Biochemist: The target is the C-type lectin domain of mouse bone marrow proteoglycan: SVCRRCYRGTLASIHSFSVNFGIQSAVRGINQGQVWIGGRIKGWGRCKRFRWVDGSSWNFAYWAAGQPCPGGGRCVTLCTQGGHWRLSHCVKRRPFICSY

The starting minibinder is: QPPPGLRFHLIIPVDGDRVLWLEYVVDRRSGRPRLLDARYSPGLSAREVARIYLRIAERSPGRARLALLALEILERRNPEFRSAAERLRRRLRQ

Here is the predicted structure of the unmutated complex.
């Protein structure tokens, strides 16, 4: 995958609507697409599970309609229009969010 | 003194390993973001960075305000950004 080096902190984990909204609000003016957050899919088939790269609990999600989509990739984006999440292939180059 | 609220960085790839780097704080009550800092990779020139922010600004008045905030931070460190910042100030006064 493409290197997403955070100079401070790690790719963001999101555990509430308020944090999701704050991030979405900051990025919506810059980018009309998708930004990487720290969510990753682990495992295969029916054994797929989600993890945050910072190790925190997967206790909140804000998926777009039809997401998470089978075969859509193993990395999670936040859409700048609306703040909903999608799976995307980890090799795509996108802006990314680091929190600390 | 760190500002209160949630802090994060937005990293925007330009090409190769070259990036724009923006630091925000988000007020936890209002959800409003505030830009704290703007930096960029040492391999980018001020001219290239200014051009990118001016291009962002062309998309909407909201993007123009954001680009101006970033350019004002950059201008304090490097006067080469003054021309771009003044261009957006003039435009946003209309």
């Amino acid at each position: 995958s493409v290197c997403r080096r955070c100079y401070r902190g790690t790719l963001a984990s999101i555990h509430s609507f308020s944090v999701n909204f704050g991030i979405q609000s900051a990025v919506r003016g810059i980018n009309q697409g998708q930004v990487w957050i720290g969510g990753r899919i682990k495992g295969w088939g029916r054994c797929k599970r989600f993890r945050w790269v910072d190790g925190s609990s997967w206790n909140f999600a804000y998926w777009a309609a039809g997401q998470p989509c089978p075969g859509g990739g193993r990395c999670v984006t936040l859409c700048t229009q609306g703040g909903h999440w999608r799976l995307s292939h980890c090799v795509k180059r996108r802006p990314f969010i680091c929190s600390y | 003194q760190p500002p209160p609220g949630l802090r994060f960085h937005l990293i925007i790839p330009v090409d190769g390993d070259r990036v724009l780097w923006l630091e925000y704080v988000v007020d936890r009550r209002s959800g409003r973001p505030r830009l704290l800092d703007a930096r960029y990779s040492p391999g980018l020139s001020a001219r290239e960075v200014a051009r990118i922010y001016l291009r962002i600004a062309e998309r909407s008045p909201g993007r123009a305000r954001l680009a101006l905030l970033a350019l004002e931070i950059l201008e304090r460190r490097n006067p080469e950004f003054r021309s771009a910042a003044e261009r957006l100030r003039r435009r946003l006064r209309q």

Structural biologist: Every structure and binding outcome here is a computed prediction, not an assay result.

Biochemist: What happens when the binder takes p.Gly31Arg and p.Gly62Tyr?

Structural biologist: The pair is predicted to be helpful. In helix 2, Gly62 has no stable contact, whereas Tyr62 hydrogen-bonds to target Arg28 and lies against it and Gly29. Position 31, in strand 3, only grazes the target before and after. Tyrosine's added surface seems the likelier cause, though neither mutation is isolated. Both stay in the parent, the design on which we build.

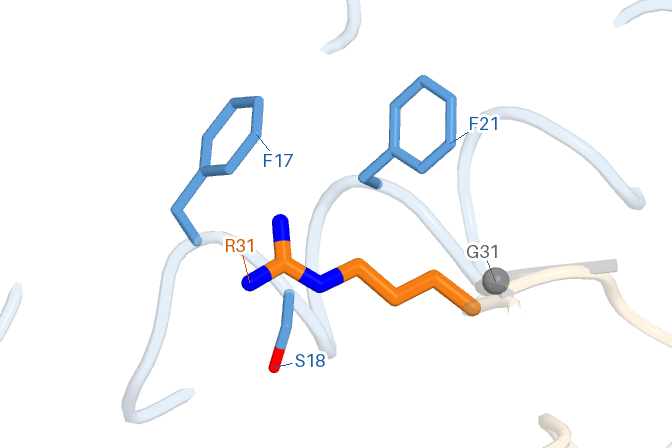
The binder's p.Gly31Arg mutation, old residue in gray and new in orange, with target Phe17, Ser18 and Phe21 in blue. Here and below, any dashes link polar atoms that lie close in one sampled model; the text follows the consensus of the predictions, so the two can differ.

Biochemist: How about p.Glu23Phe with p.Arg63Tyr?

Structural biologist: That combination is predicted to be harmful. In strand 2, Phe23 touches target Tyr7 but cannot keep glutamate's hydrogen bond to target Tyr100. In helix 2, Tyr63 rests on target Gly29, Ile30 and Asn31, giving up arginine's hydrogen bonds to the target backbone at Arg28 and Gly29. The extra packing apparently fails to repay the lost polar contacts, and the parent stands.

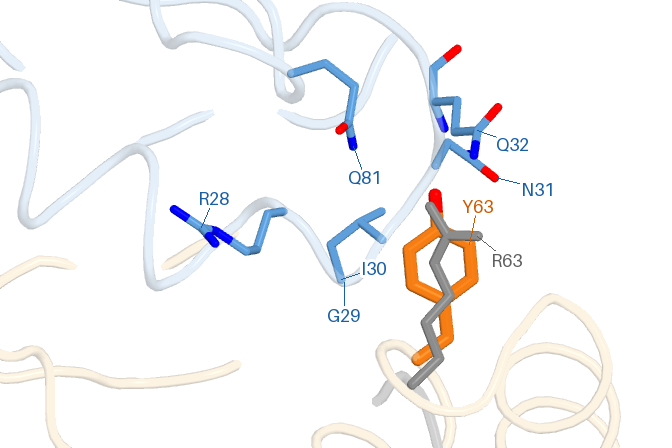
The p.Arg63Tyr mutation with target Arg28, Gly29, Ile30 and Asn31.

Biochemist: And p.Arg63Ser alone?

Structural biologist: It is predicted to be helpful. Serine loses the bond to target Arg28 but still touches target Gly29 and hydrogen-bonds to its backbone. A short polar side chain may do that job at less cost than immobilizing a long arginine near a positively charged target residue. Ser63 joins the parent.

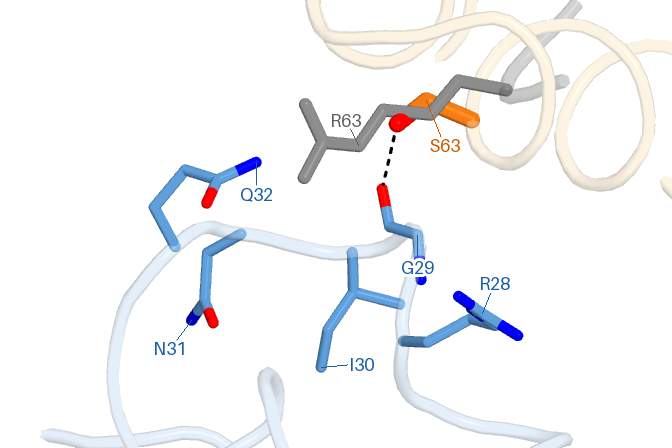
The p.Arg63Ser mutation with target residues Arg28 through Gln32.

Biochemist: What of a candidate with p.Val19Ile and p.Arg31His?

Structural biologist: These are predicted to be harmless, with no gain. In strand 2, Ile19 loses valine's contact with target Tyr7. The parent's Arg31 now hydrogen-bonds to target Ser18, while histidine merely rests against it. Neither lost interaction seems decisive, and we keep the parent.

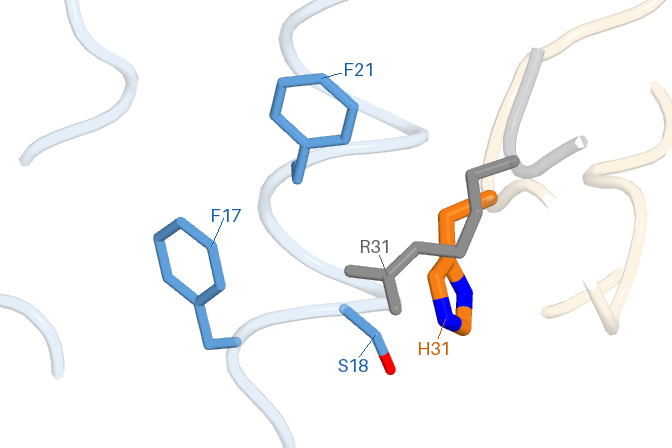
The p.Arg31His mutation with target Phe17, Ser18 and Phe21.

Biochemist: Do the loop mutations p.Gly16Ser and p.Asp17Glu change anything?

Structural biologist: Their predicted effect is neutral. The binder backbone at position 16 trades a hydrogen bond to target Arg93 for one to the backbone of target Val2, while position 17 stays at the fringe. It looks like an even exchange, and neither is retained.

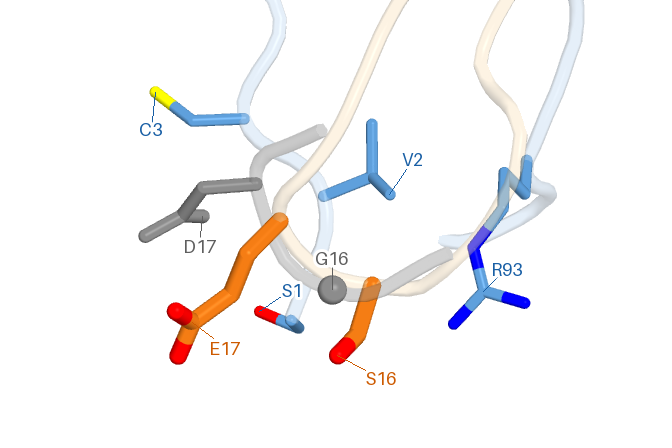
The p.Gly16Ser and p.Asp17Glu mutations with target Ser1, Val2, Cys3 and Arg93.

Biochemist: Suppose we combine p.His9Ile and p.Tyr62Glu?

Structural biologist: Together they are predicted to be harmless. In strand 1, Ile9 loses histidine's contact with target Arg8 but still touches target Tyr100 and pairs its backbone with target Cys98. Glu62 stays against target Arg28 and adds a salt bridge, so an acid may be a workable substitute for the ring there. The parent is unchanged.

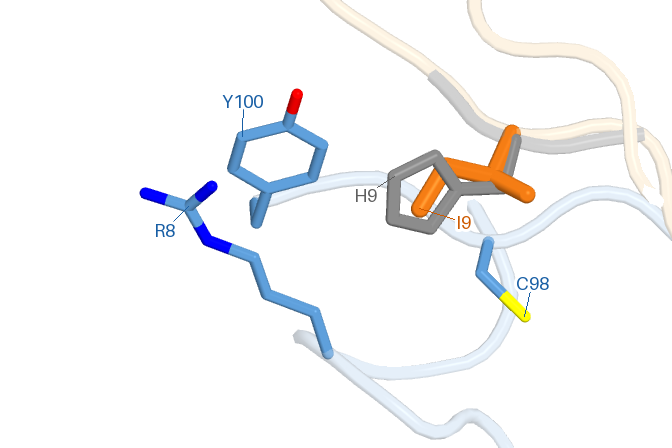
The p.His9Ile mutation with target Arg8, Cys98 and Tyr100.

Biochemist: What about p.Ile11Ser and p.Pro13Trp, also in strand 1?

Structural biologist: They are predicted to be very harmful. Ser11 keeps the backbone pairing with target Phe96 but loses isoleucine's contact with target Tyr7. Pro13 nestles against target Arg94 and Pro95, whereas tryptophan finds no lasting partner, and binder Gly16 loses its bond to target Arg93. Proline's compact, rigid ring may position this stretch, but either mutation could be responsible. Both are discarded.

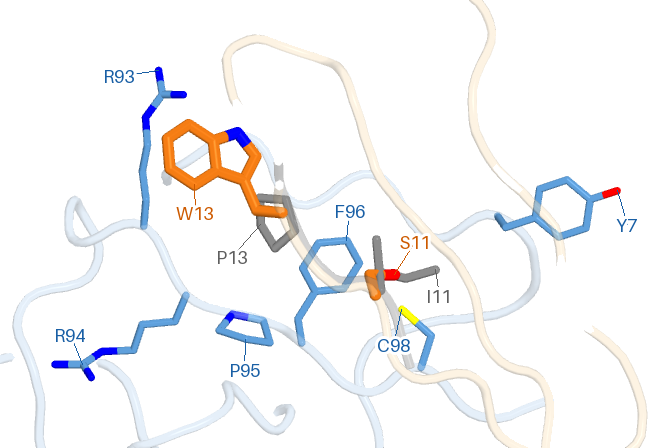
The p.Ile11Ser and p.Pro13Trp mutations with target Tyr7 and Arg93 through Phe96.

Biochemist: And p.Pro13Gln with p.Val19Met?

Structural biologist: This pair is also predicted to be severely harmful. Gln13 leaves target Arg94 and Pro95, Met19 leaves target Tyr7, and the bond from binder Gly16 to target Arg93 disappears again. Losing proline is common to both candidates, which suggests it matters, although both also lose a Tyr7 contact. The parent remains.

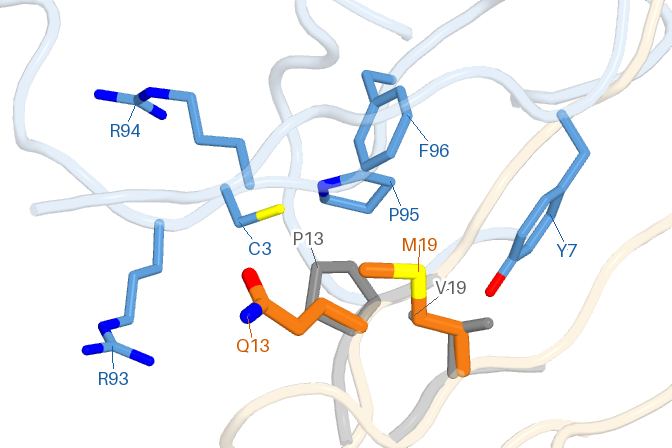
The p.Pro13Gln and p.Val19Met mutations with target Cys3, Tyr7, Arg93, Arg94 and Pro95.

Biochemist: How does p.Phe8Met fare alongside p.Arg31Tyr?

Structural biologist: The combination is predicted to be harmless. Phe8, in strand 1, sits on target Ile23, Ala26, Ile97 and Ser99, and methionine reaches all but Ala26. Tyr31 gives up arginine's hydrogen bond to target Ser18 but leans on both Ser18 and neighboring Val19. With no net gain, neither is kept.

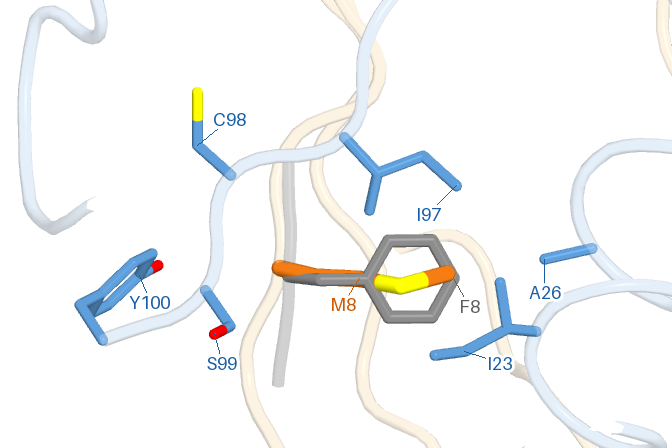
The p.Phe8Met mutation with target Ile23, Ala26, Ile97 and Ser99.

Biochemist: What follows from p.Gln1Pro and p.Phe8Ala?

Structural biologist: The prediction is strongly harmful. Binder position 1, in the terminal loop, makes no stable contact either way. Ala8 only skims the surface that phenylalanine covers, and the binder shifts on the target. Removing a large hydrophobic anchor is the likely explanation, and the candidate is dropped.

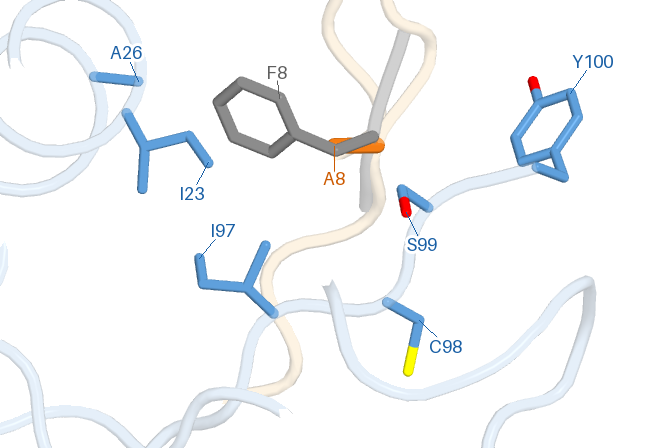
The p.Phe8Ala mutation with target Ile23, Ala26 and Ile97 through Tyr100.

Biochemist: And p.Phe8Met by itself?

Structural biologist: Alone, it is predicted to be harmful. Methionine again misses target Ala26, although binder Tyr24 gains a hydrogen bond to that residue's backbone. A flexible chain probably fills this patch less well than a broad ring. The comparison also suggests that Tyr31 offsets the cost in the earlier pairing. The parent keeps Phe8.

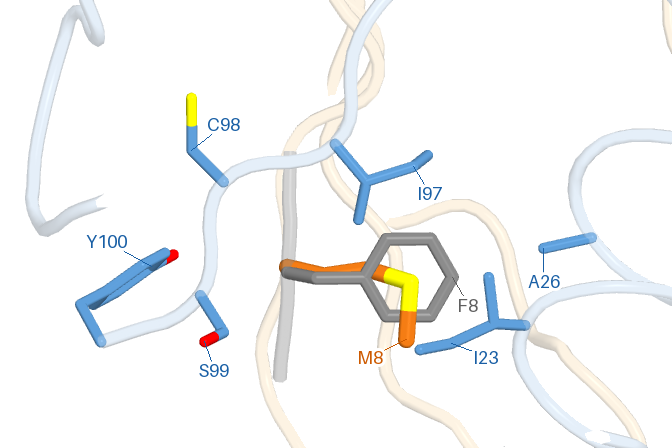
The p.Phe8Met mutation alone, with target Ile23, Ala26, Ile97 and Ser99.

Biochemist: What does p.Ile11Lys do?

Structural biologist: It is predicted to be harmful. Lysine preserves the pairing with target Phe96, touches target Cys98 and hydrogen-bonds to the backbone of target Cys6, but leaves target Tyr7. Contacts elsewhere are both gained and lost. Perhaps placing a charge on this hydrophobic surface costs more than the new bond returns. Ile11 stays.

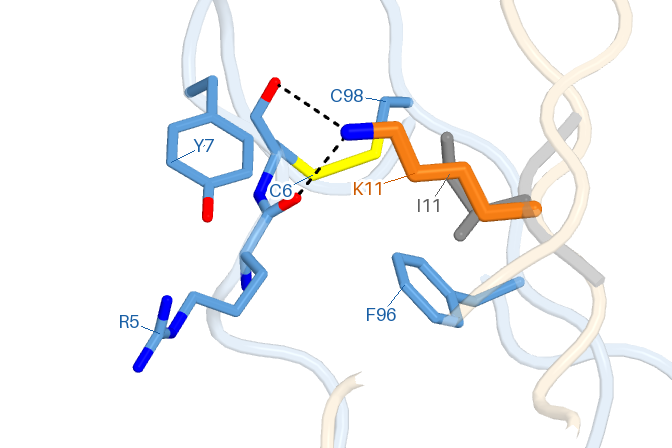
The p.Ile11Lys mutation with target Cys6, Tyr7, Phe96 and Cys98.

Biochemist: How about p.Arg31Ile with p.Arg59Ser?

Structural biologist: Harmless, according to the prediction. Ile31 lacks the hydrogen bond to target Ser18 but lies against it and target Phe21. In helix 1, Ser59 replaces arginine's bond to the backbone of target Ile30 with one to target Asn31. These exchanges appear to balance, so the parent holds.

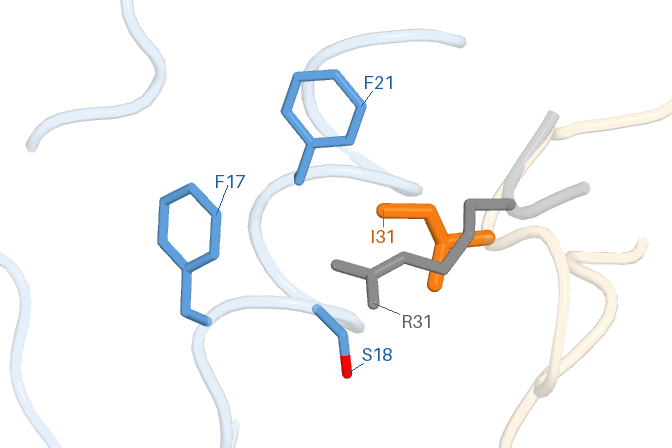
The p.Arg31Ile mutation with target Phe17, Ser18 and Phe21.

Biochemist: And a candidate carrying p.His9Tyr and p.Arg31Ala?

Structural biologist: Its mutations are predicted to be neutral. Tyr9 keeps the pairing with target Cys98 and hydrogen-bonds to the backbone of target Arg8, a residue histidine simply touches. Ala31 loses hold of target Ser18. Position 9 may be tolerant because its backbone bond survives changes of side chain. Neither mutation is carried forward.

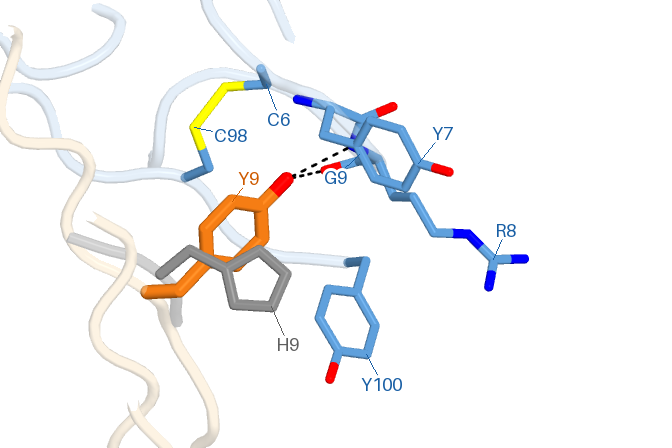
The p.His9Tyr mutation with target Arg8, Cys98 and Tyr100.

Biochemist: What is the effect of p.Gly16Glu?

Structural biologist: It is predicted to be harmless, without improving on the parent. Glycine's backbone bond to target Arg93 gives way to a salt bridge with that arginine and a backbone bond to target Val2. The richer contacts don't explain the flat result, though water often weakens exposed ion pairs. Gly16 remains.

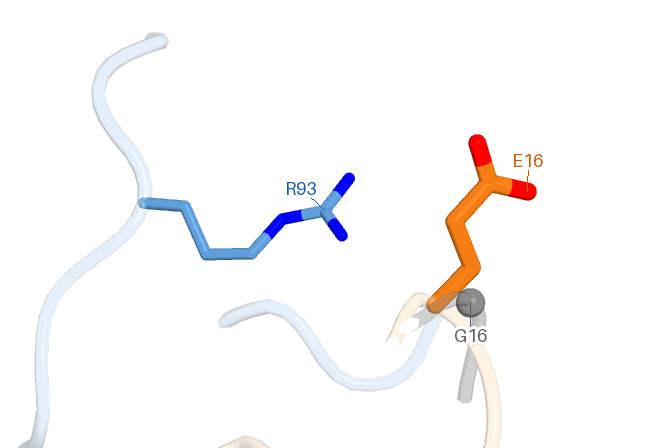
The p.Gly16Glu mutation with target Arg93.

Biochemist: What about p.Trp21Glu and p.Val26Leu, both in strand 2?

Structural biologist: Together they are predicted to be helpful. Glu21 exchanges tryptophan's contact with target Tyr7 for a salt bridge to target Arg8. The longer Leu26 still meets target Gly22 and also reaches target Val19. Charge pairing and added hydrophobic contact plausibly outweigh losses elsewhere, including binder Glu23's bond to target Tyr100. The credit cannot be divided, and both enter the parent.

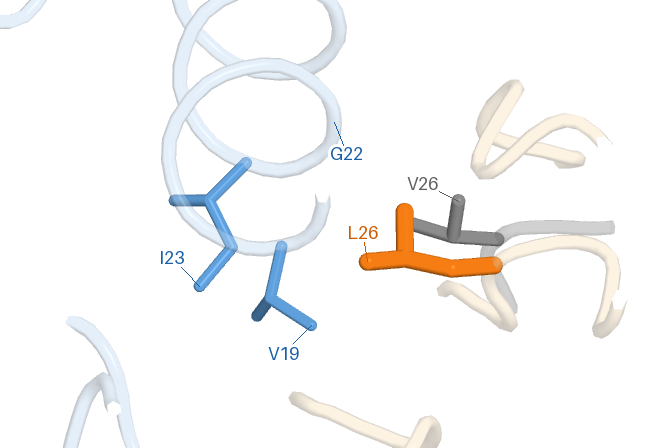
The p.Val26Leu mutation with target Val19, Gly22 and Ile23.

Biochemist: How do p.His9Gln and p.Glu75Ala compare with that parent?

Structural biologist: They are predicted to be harmless. Like histidine, Gln9 pairs with the backbone of target Cys98 and touches target Tyr100. Position 75, in helix 2, has no persistent target contact in either form. Neither is adopted.

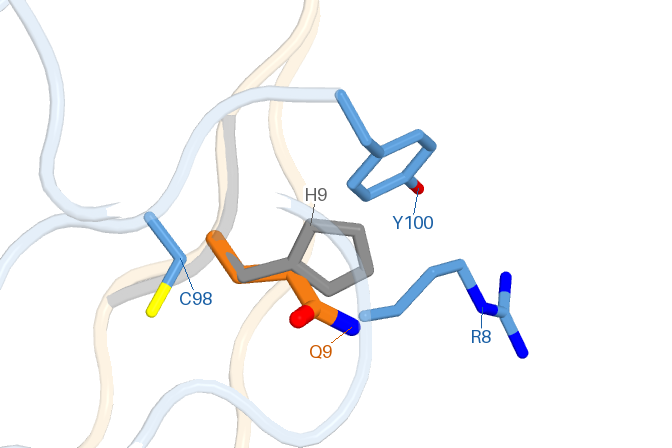
The p.His9Gln mutation with target Arg8, Cys98 and Tyr100.

Biochemist: And p.Tyr24Phe?

Structural biologist: The prediction is neutral. Either ring on strand 2 rests against target Ala26, suggesting that the hydroxyl adds little here. The parent keeps tyrosine.

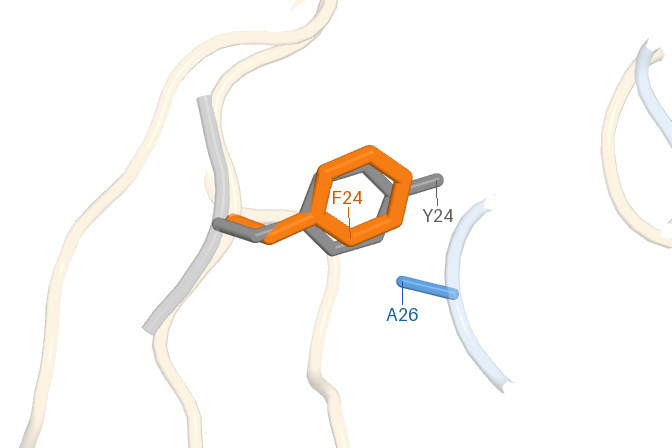
The p.Tyr24Phe mutation with target Ala26.

Biochemist: Which design comes out best overall?

Structural biologist: The one with p.Trp21Glu, p.Val26Leu, p.Gly31Arg, p.Gly62Tyr and p.Arg63Ser. It is predicted to be far better than the start, with a confidently modelled interface. Its sequence is: QPPPGLRFHLIIPVDGDRVLELEYVLDRRSRRPRLLDARYSPGLSAREVARIYLRIAERSPYSARLALLALEILERRNPEFRSAAERLRRRLRQ

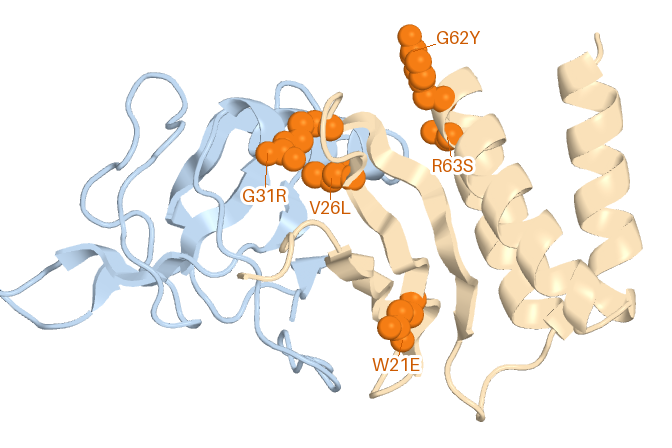
The final complex, with the target pale blue, the binder pale orange and side chains that differ from the start as orange spheres.

Biochemist: So what does this target want from a binder?

Structural biologist: The predictions favor a strand whose backbone at positions 9 and 11 pairs with target Cys98 and Phe96. Along it, they favor aromatic Phe8 over target Ile23, Ala26 and Ile97, hydrophobic Ile11 on target Phe96, and compact Pro13 against target Arg94 and Pro95.

Around that core, they favor a small hydrogen-bonding serine at 63, facing target Gly29. On evidence from paired mutations, they also favor an acid at 21 for target Arg8, leucine at 26 for target Val19, and tyrosine or glutamate at 62 for target Arg28. Binder positions 9, 16 and 31 appear to accept varied side chains.

The changes to avoid are removing the ring at 8, putting lysine at 11, probably replacing Pro13, and swapping the polar residues at 23 and 63 together for aromatics.